# A two-helix minibinder against a DUF402 domain protein

The target is a DUF402 domain-containing protein from *Exiguobacterium*, and the binder is a 64-residue minibinder.

Target sequence: MAKRKYANRRDWERILKNRYAQERVQTEQFSGVVALFQIDEVRAPLYKKHKGEEFIVADAGFAWLQYFPDNEPFGVTVMINPEGEIVQWYIDLVDRIGEENGIPYMDDLLLDILVFPNGDIVKKDEDEFEEAAESGELTPEQVERGWREFEATLERIERGDFIYFDLAKGHYEQLKQKL

Starting binder, the first parent sequence: HNQTPGEREREKRARALRLILIFMGNYVKTAALYANARSGEERALRARQMEEILRAIRKLAEYL

The two are predicted to dock like this:
Amino acid sequence: MAKRKYANRRDWERILKNRYAQERVQTEQFSGVVALFQIDEVRAPLYKKHKGEEFIVADAGFAWLQYFPDNEPFGVTVMINPEGEIVQWYIDLVDRIGEENGIPYMDDLLLDILVFPNGDIVKKDEDEFEEAAESGELTPEQVERGWREFEATLERIERGDFIYFDLAKGHYEQLKQKL
Amino acid sequence: HNQTPGEREREKRARALRLILIFMGNYVKTAALYANARSGEERALRARQMEEILRAIRKLAEYL
């Protein structure tokens, strides 16, 4: 069964205080929901590692700007530091995107693509995905479709055909006004 | 430092092959359950599971 993630991160024990806003957007560039999760207080910072260097993706003052597209096989989370700089784009391949009590969610297929401001692309959780295929946690149809869409998405990113790298600045400023 | 098209294509084929191998193993296990099914209902379930696995293998094989 795909793991469900809600836009307001309501089950995330690390987060002690947050502010949340969302907006449905319908433009030539994007159709879907954009959600801003502003982190105000955490139990501990969330550290990640890339090329031997540690960096923070969640701590007081960070913001997660989340895209729930109507017509894509993925969701995009833009992780923004307290200075307003993007530290990474996190792309989740999804079984579906939906809504519960007005809050967007995505059903995660355990395949992720990380993209960094310097252009580095990292494929994540491939072994977890393969374990889920073997155990039957994901159905054969989910596995084949998830893998196919992962490869297609990666190709879009590598050829420079991925609008989500360009959308965040405007939407971040827009959503901040609604906090 | 991103991949060349050739490196990317080789990795894509390698990932597809690993999934195919996983599913071949699942197919064999499911076939054993089919052979040992205790009812017509269970036998039909195992047959459907085997069909689903084969369908996934065939689609993945298109990328080899």

All structures here are computed models, and every gain, loss or neutral result is likewise a computational estimate, not a measurement.

## The middle of helix 1

The first mutant was L19I/E52N. In the parent sequence, the binder's Leu19, on helix 1, packed on the target's Phe129, Val143 and Trp147. Glu52, on helix 2, only grazed the target's Pro140. Introducing L19I/E52N into the binder was predicted to keep its affinity about the same, so the parent sequence stayed. Ile19 held on to Trp147 alone, and Asn52 still just brushed Pro140. Isoleucine is as greasy as leucine and similar in size, which may be why little changed.

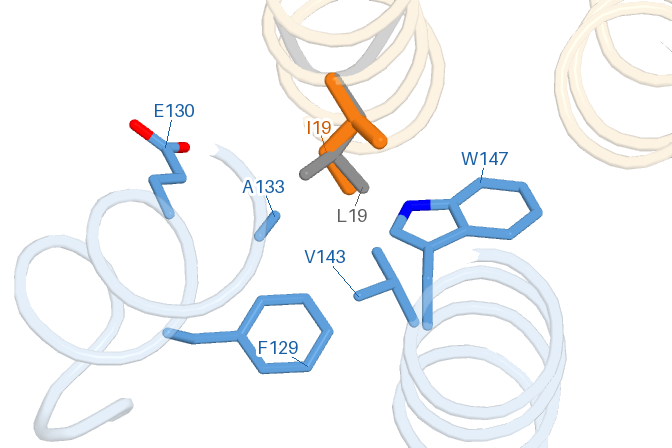
L19I beside the target's Phe129, Val143 and Trp147, with the old side chain in gray, the new one in orange and the target's residues in blue. Each close-up shows one of several predicted models, with close polar atoms joined by dashes; the description keeps to bonds found in a majority of the models.

The second mutant, F23M/K59N, altered both helices. The binder's Phe23 packed on the target's Ala133, Pro140 and Val143, while Lys59 on helix 2 lay against Glu144. Engineered into the parent sequence, F23M/K59N was predicted to loosen binding, and it was dropped. Met23 no longer reached Val143, and Asn59 still touched Glu144 but without lysine's positive charge. Either loss could have contributed; the pair was not separated.

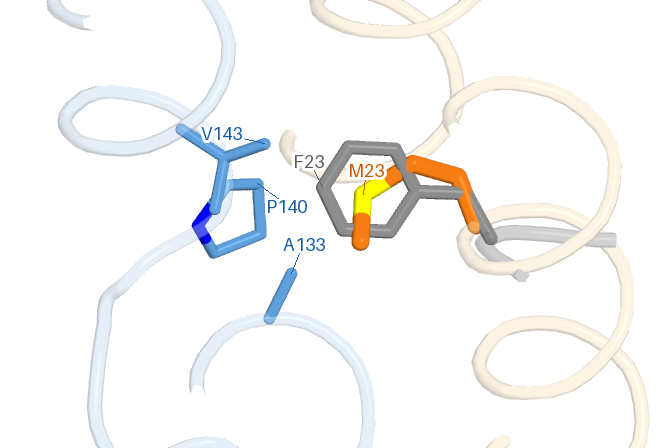
F23M beside the target's Ala133, Pro140 and Val143.

## The charged side of helix 1

Next came R8A/K12L/N26Y, all on helix 1. The binder's Arg8 formed a salt bridge with the target's Glu158, Lys12 packed on Trp147 and Glu151, and the Asn26 side chain hydrogen-bonded to the backbone of Ala133 and Glu134. For R8A/K12L/N26Y, the computed verdict was much weaker affinity, and the parent sequence was kept. The model gave no trustworthy placement for this mutant, so its contacts cannot be read. Removing two positive charges facing target glutamates is a plausible part of the cause.

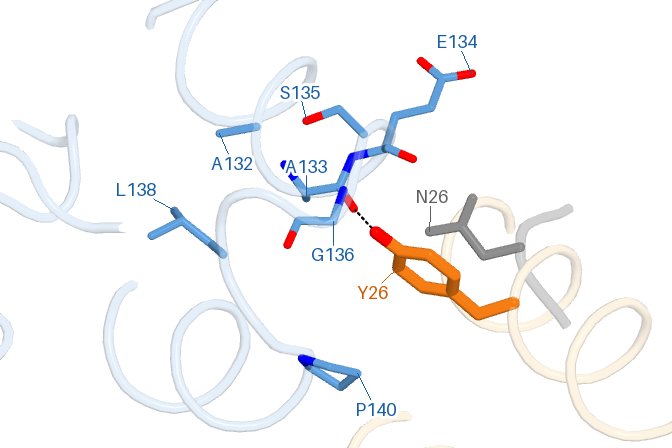
N26Y beside the target's Ala133, Glu134 and Pro140.

K12D/L19I reversed the charge at position 12, where Lys12 packed on the target's Trp147 and Glu151, and again replaced Leu19, which packed on Phe129, Val143 and Trp147. Predicted binding to the target: downward. The parent sequence did not change. Asp12 sat near Glu151, negative beside negative, and Ile19 made only marginal contact. Charge repulsion probably hurt, though L19I may have added to the loss.

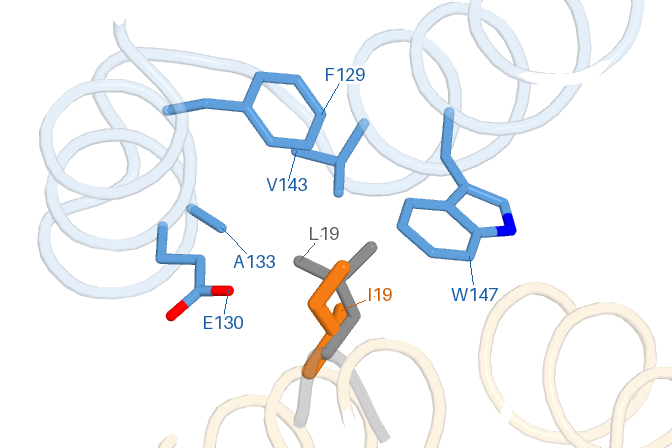
L19I, from the K12D/L19I mutant, beside the target's Phe129, Val143 and Trp147.

K12R/E52A kept the positive charge at position 12. Lys12 had the same contacts as before, and Glu52 again only skimmed the target's Pro140. Introducing K12R/E52A was predicted to leave the binder's affinity roughly where it was, so the parent sequence carried on. Arg12 packed on the same Trp147 and Glu151, and Ala52 settled against Pro140. Keeping the charge at position 12 likely preserved its role.

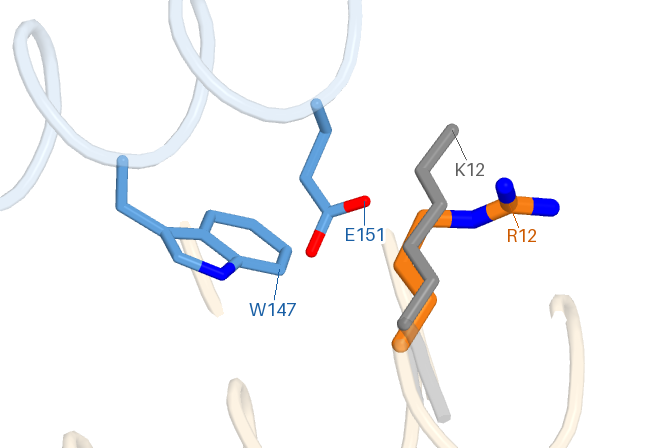
K12R beside the target's Trp147 and Glu151.

## The N-terminal loop and both helices

H1I/F23N/Y63R spanned the binder. His1, in the N-terminal loop, lightly touched the target's Lys51 and Asp120; Phe23 packed on Ala133, Pro140 and Val143; and Tyr63, near the end of helix 2, packed on Trp147. Engineered into the parent sequence, H1I/F23N/Y63R was predicted to loosen binding severely, and it was rejected. No reliable pose emerged, so the contacts explain nothing directly. Placing polar asparagine where an aromatic ring had met a greasy patch is one likely contributor.

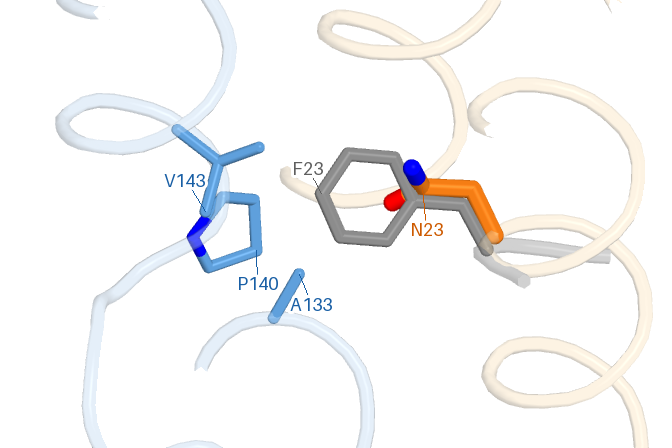
F23N, laid onto the earlier design's pose, beside the target's Ala133, Pro140 and Val143.

N2V/I22Y paired the loop with helix 1. The binder's Asn2 side chain hydrogen-bonded to the backbone of the target's Gly119 and Ile121 and also packed on Ile121; Ile22 packed on Glu130, Ala133 and Glu134. For N2V/I22Y, the model expected a large drop in affinity, and the parent sequence remained. Val2 lost its hold on the target, while Tyr22 kept Glu130 and Glu134 but not Ala133. Valine's side chain cannot hydrogen-bond, which probably accounts for some of the damage.

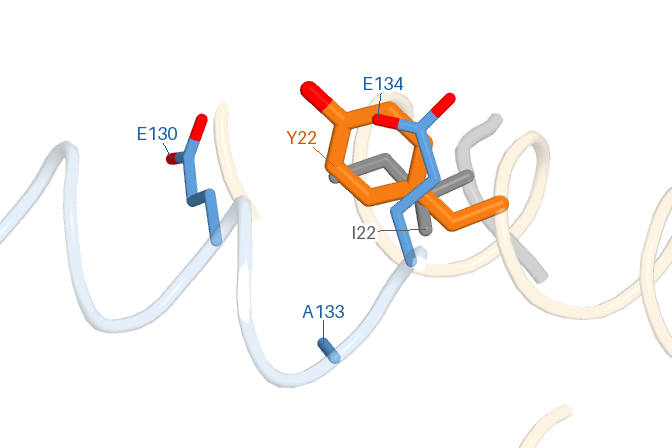
I22Y beside the target's Glu130, Ala133 and Glu134.

E11M/K59Y replaced two charged binder residues: Glu11, salt-bridged to the target's Lys123, and Lys59, packed on Glu144. Predicted binding to the target: downward. Neither substitution was carried forward. Met11 found no lasting partner, whereas Tyr59 still packed on Glu144. Both changes removed a charge opposite to that of the target residue nearby, a likely cost whose shares cannot be divided.

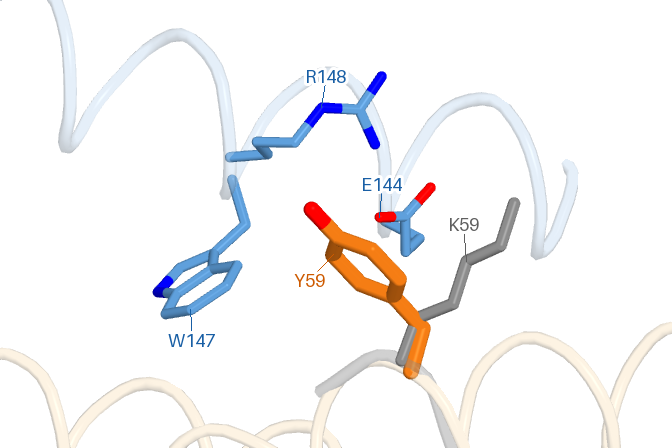
K59Y beside the target's Glu144, Trp147 and Arg148.

## The ends of the two helices

N26I/L60I put isoleucine at two positions. The Asn26 side chain hydrogen-bonded to the backbone of the target's Ala133 and Glu134, and Leu60, on helix 2, packed on Glu144 and Trp147. Introducing N26I/L60I was predicted to raise the binder's affinity for the target, and this mutant became the new parent sequence. Ile26 gave up the hydrogen bonds but packed on Glu134; Ile60 kept both of Leu60's contacts. The contacts do not clearly explain the gain, nor show which substitution supplied it.

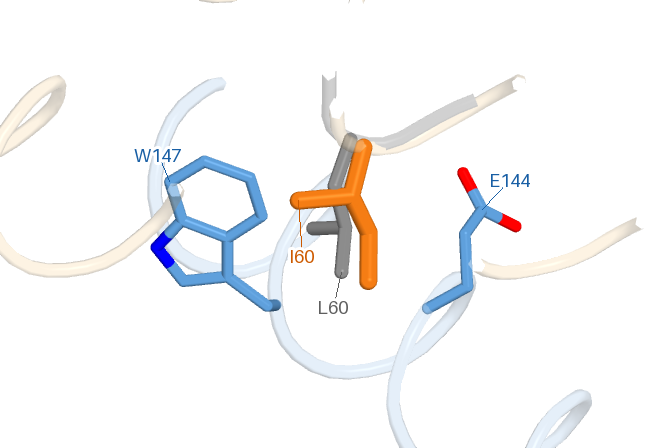
L60I beside the target's Glu144 and Trp147.

K12R/I60L/Y63R was built on that new parent. It restored leucine at position 60, where Ile60 packed on the target's Glu144 and Trp147, and replaced Lys12, which packed on Trp147 and Glu151, and Tyr63, which packed on Trp147. Engineered into the parent sequence, the trio was predicted to loosen binding, so Ile60 stayed. Arg12 kept only Glu151, Leu60 kept both contacts, and Arg63 touched Trp147 but lay close to Arg148. Repulsion between the two arginines may have contributed.

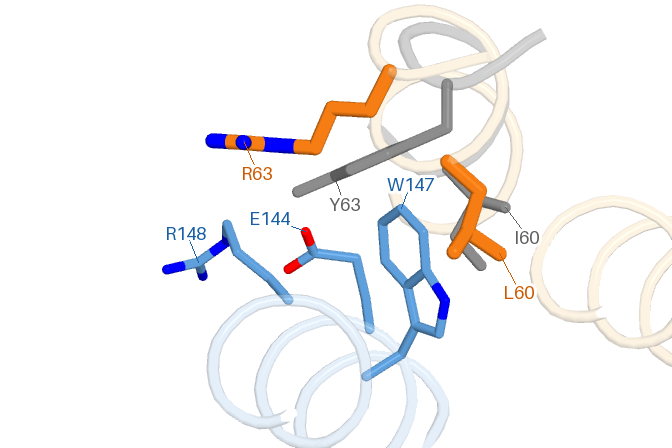
Y63R and I60L beside the target's Glu144, Trp147 and Arg148.

F23L/Y63R retested the end of helix 2 with a different partner. In the current parent, Phe23 packed on the target's Pro140 and Val143, and Tyr63 on Trp147. For F23L/Y63R, affinity was again predicted to weaken, and the parent sequence held. Leu23 kept Pro140 alone, and Arg63 once more approached Arg148. The smaller side chain and the like charges are both reasonable suspects.

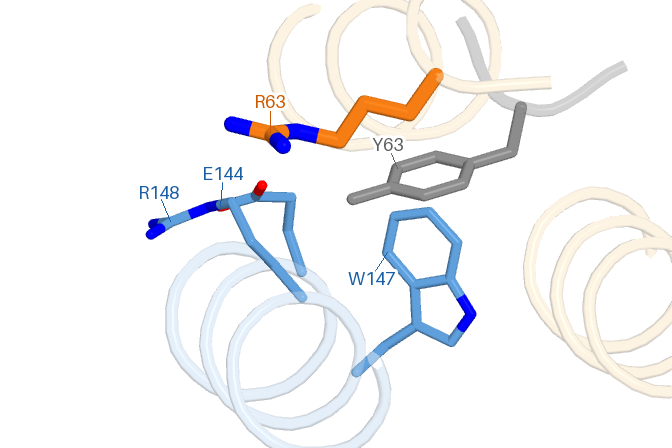
Y63R, from the F23L/Y63R mutant, beside the target's Trp147 and Arg148.

K29G/L45E/K59R touched the interface at only one site. Lys29 and Leu45 made no lasting contact with the target, while Lys59 packed on Glu144. Predicted binding to the target: upward. All three substitutions entered the new parent sequence. Arg59 packed on Glu144 and formed a salt bridge with it, despite sitting near the like-charged Arg148. That salt bridge may have helped, but contributions from Gly29 and Glu45, which still touched nothing, cannot be excluded.

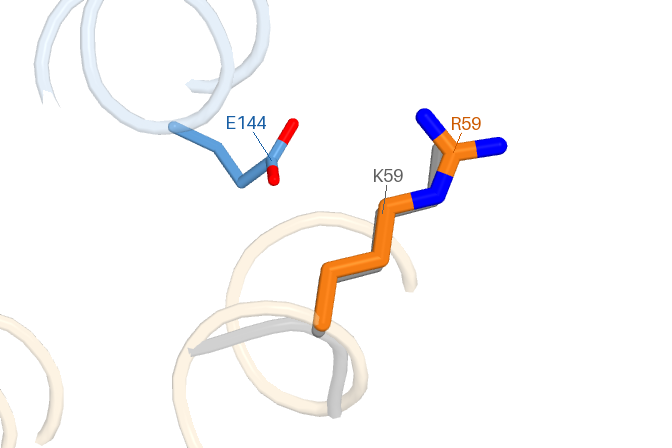
K59R beside the target's Glu144.

## From the start of helix 1 to the middle of helix 2

R8M/A16S altered helix 1. The binder's Arg8 now formed salt bridges with the target's Glu151 and Glu158, and Ala16 packed on Trp147. Introducing R8M/A16S was predicted to lower the binder's affinity, so both original residues stayed. Met8 packed on Leu154 and Glu158, and Ser16 hydrogen-bonded to Trp147. Methionine has no charge to pair with glutamate, a possible cost, though A16S may share the blame.

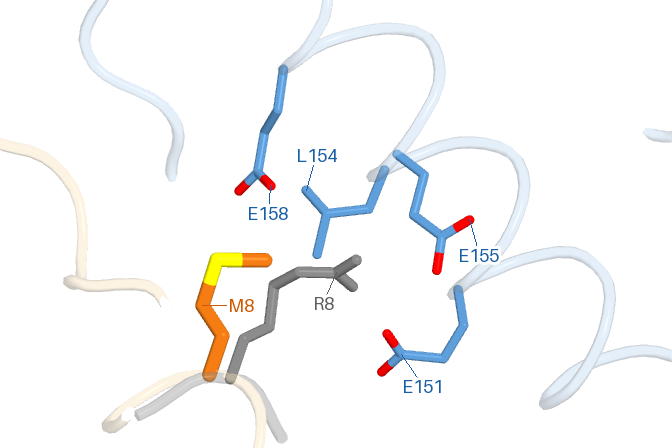
R8M beside the target's Glu151, Leu154 and Glu158.

H1N/A16W/I53V came next. His1 hydrogen-bonded to the target's Lys51, Ala16 packed on Trp147, and Ile53, on helix 2, packed on Pro140. Engineered into the parent sequence, these substitutions were predicted to loosen binding greatly, and none was kept. Asn1 hydrogen-bonded to the backbone of Ile121, Trp16 packed on Trp147 and Arg148, and Val53 scarcely met Pro140. Meanwhile, the neighboring Asn2 lost its contacts with Gly119 and Ile121. Tryptophan's bulk may have disturbed the fit, but the three changes were not tested apart.

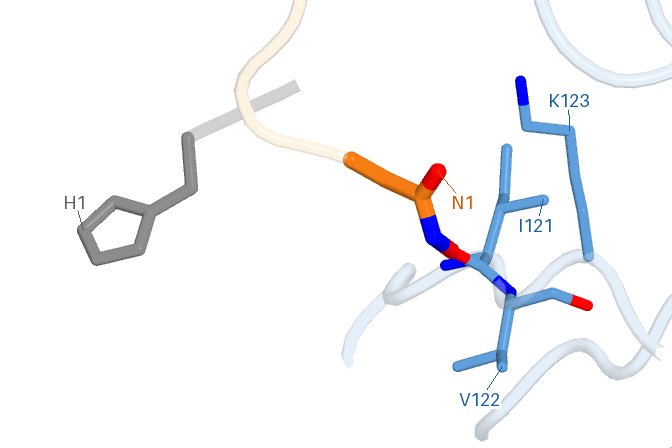
H1N beside the target's Ile121 and Lys123, with the old binder laid onto the new pose.

R8M/A56Y combined the earlier Arg8 change, at the residue salt-bridged to Glu151 and Glu158, with a larger residue in place of Ala56, which packed on the target's Pro140. For R8M/A56Y, predicted affinity was about the same, and the parent sequence was left unaltered. Met8 packed on Glu158 without a salt bridge, while Tyr56 reached Pro140, Glu141 and Glu144. The larger aromatic surface may have offset the lost charge.

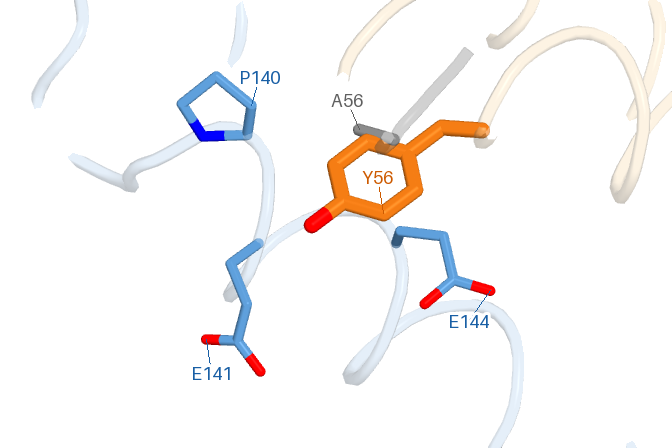
A56Y beside the target's Pro140, Glu141 and Glu144.

The overall best was therefore the K29G/L45E/K59R mutant, which also carried N26I/L60I. It was predicted to bind far more strongly than the starting binder.

Final binder: HNQTPGEREREKRARALRLILIFMGIYVGTAALYANARSGEERAERARQMEEILRAIRRIAEYL

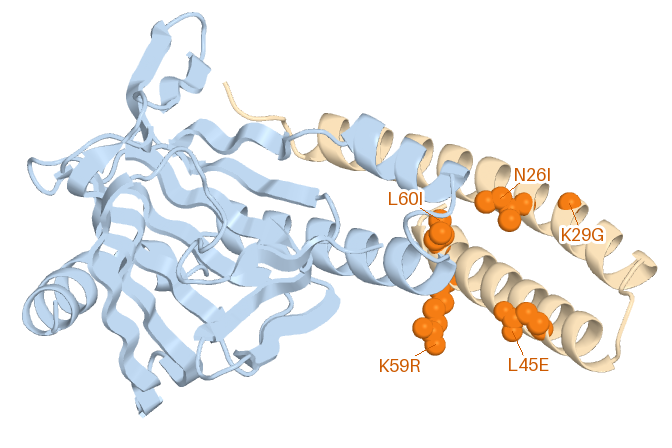
The whole final complex, with the target in pale blue, the binder in pale orange and the side chains that differ from the start as orange spheres.

## What this target wants from a binder

The predictions favor positive charge facing the target's many glutamates. At position 12, lysine or arginine suits Glu151 better than aspartate; at position 59, arginine can pair with Glu144. Arg8 also pairs with glutamates, though its replacement by methionine was tolerated alongside A56Y. Near Lys123 the preference flips, and acidic Glu11 fits.

Between these charges, the target offers a greasy surface around Pro140, Val143 and Trp147. Phe23 appears to suit it: methionine, leucine and asparagine all accompanied weaker predictions, always with other changes. Tyr63 on Trp147 looks similarly worth keeping, since arginine there brings a like charge toward Arg148. Isoleucine at positions 26 and 60 belongs to the best design, but its separate effects are unknown.

In the loop, a side chain able to hydrogen-bond, such as Asn2, suits the exposed backbone of Gly119 and Ile121. Position 52 seems permissive. The predictions advise caution with negative charge near Glu151, positive charge near Arg148 and great bulk at position 16, with the last resting on a single combined mutant.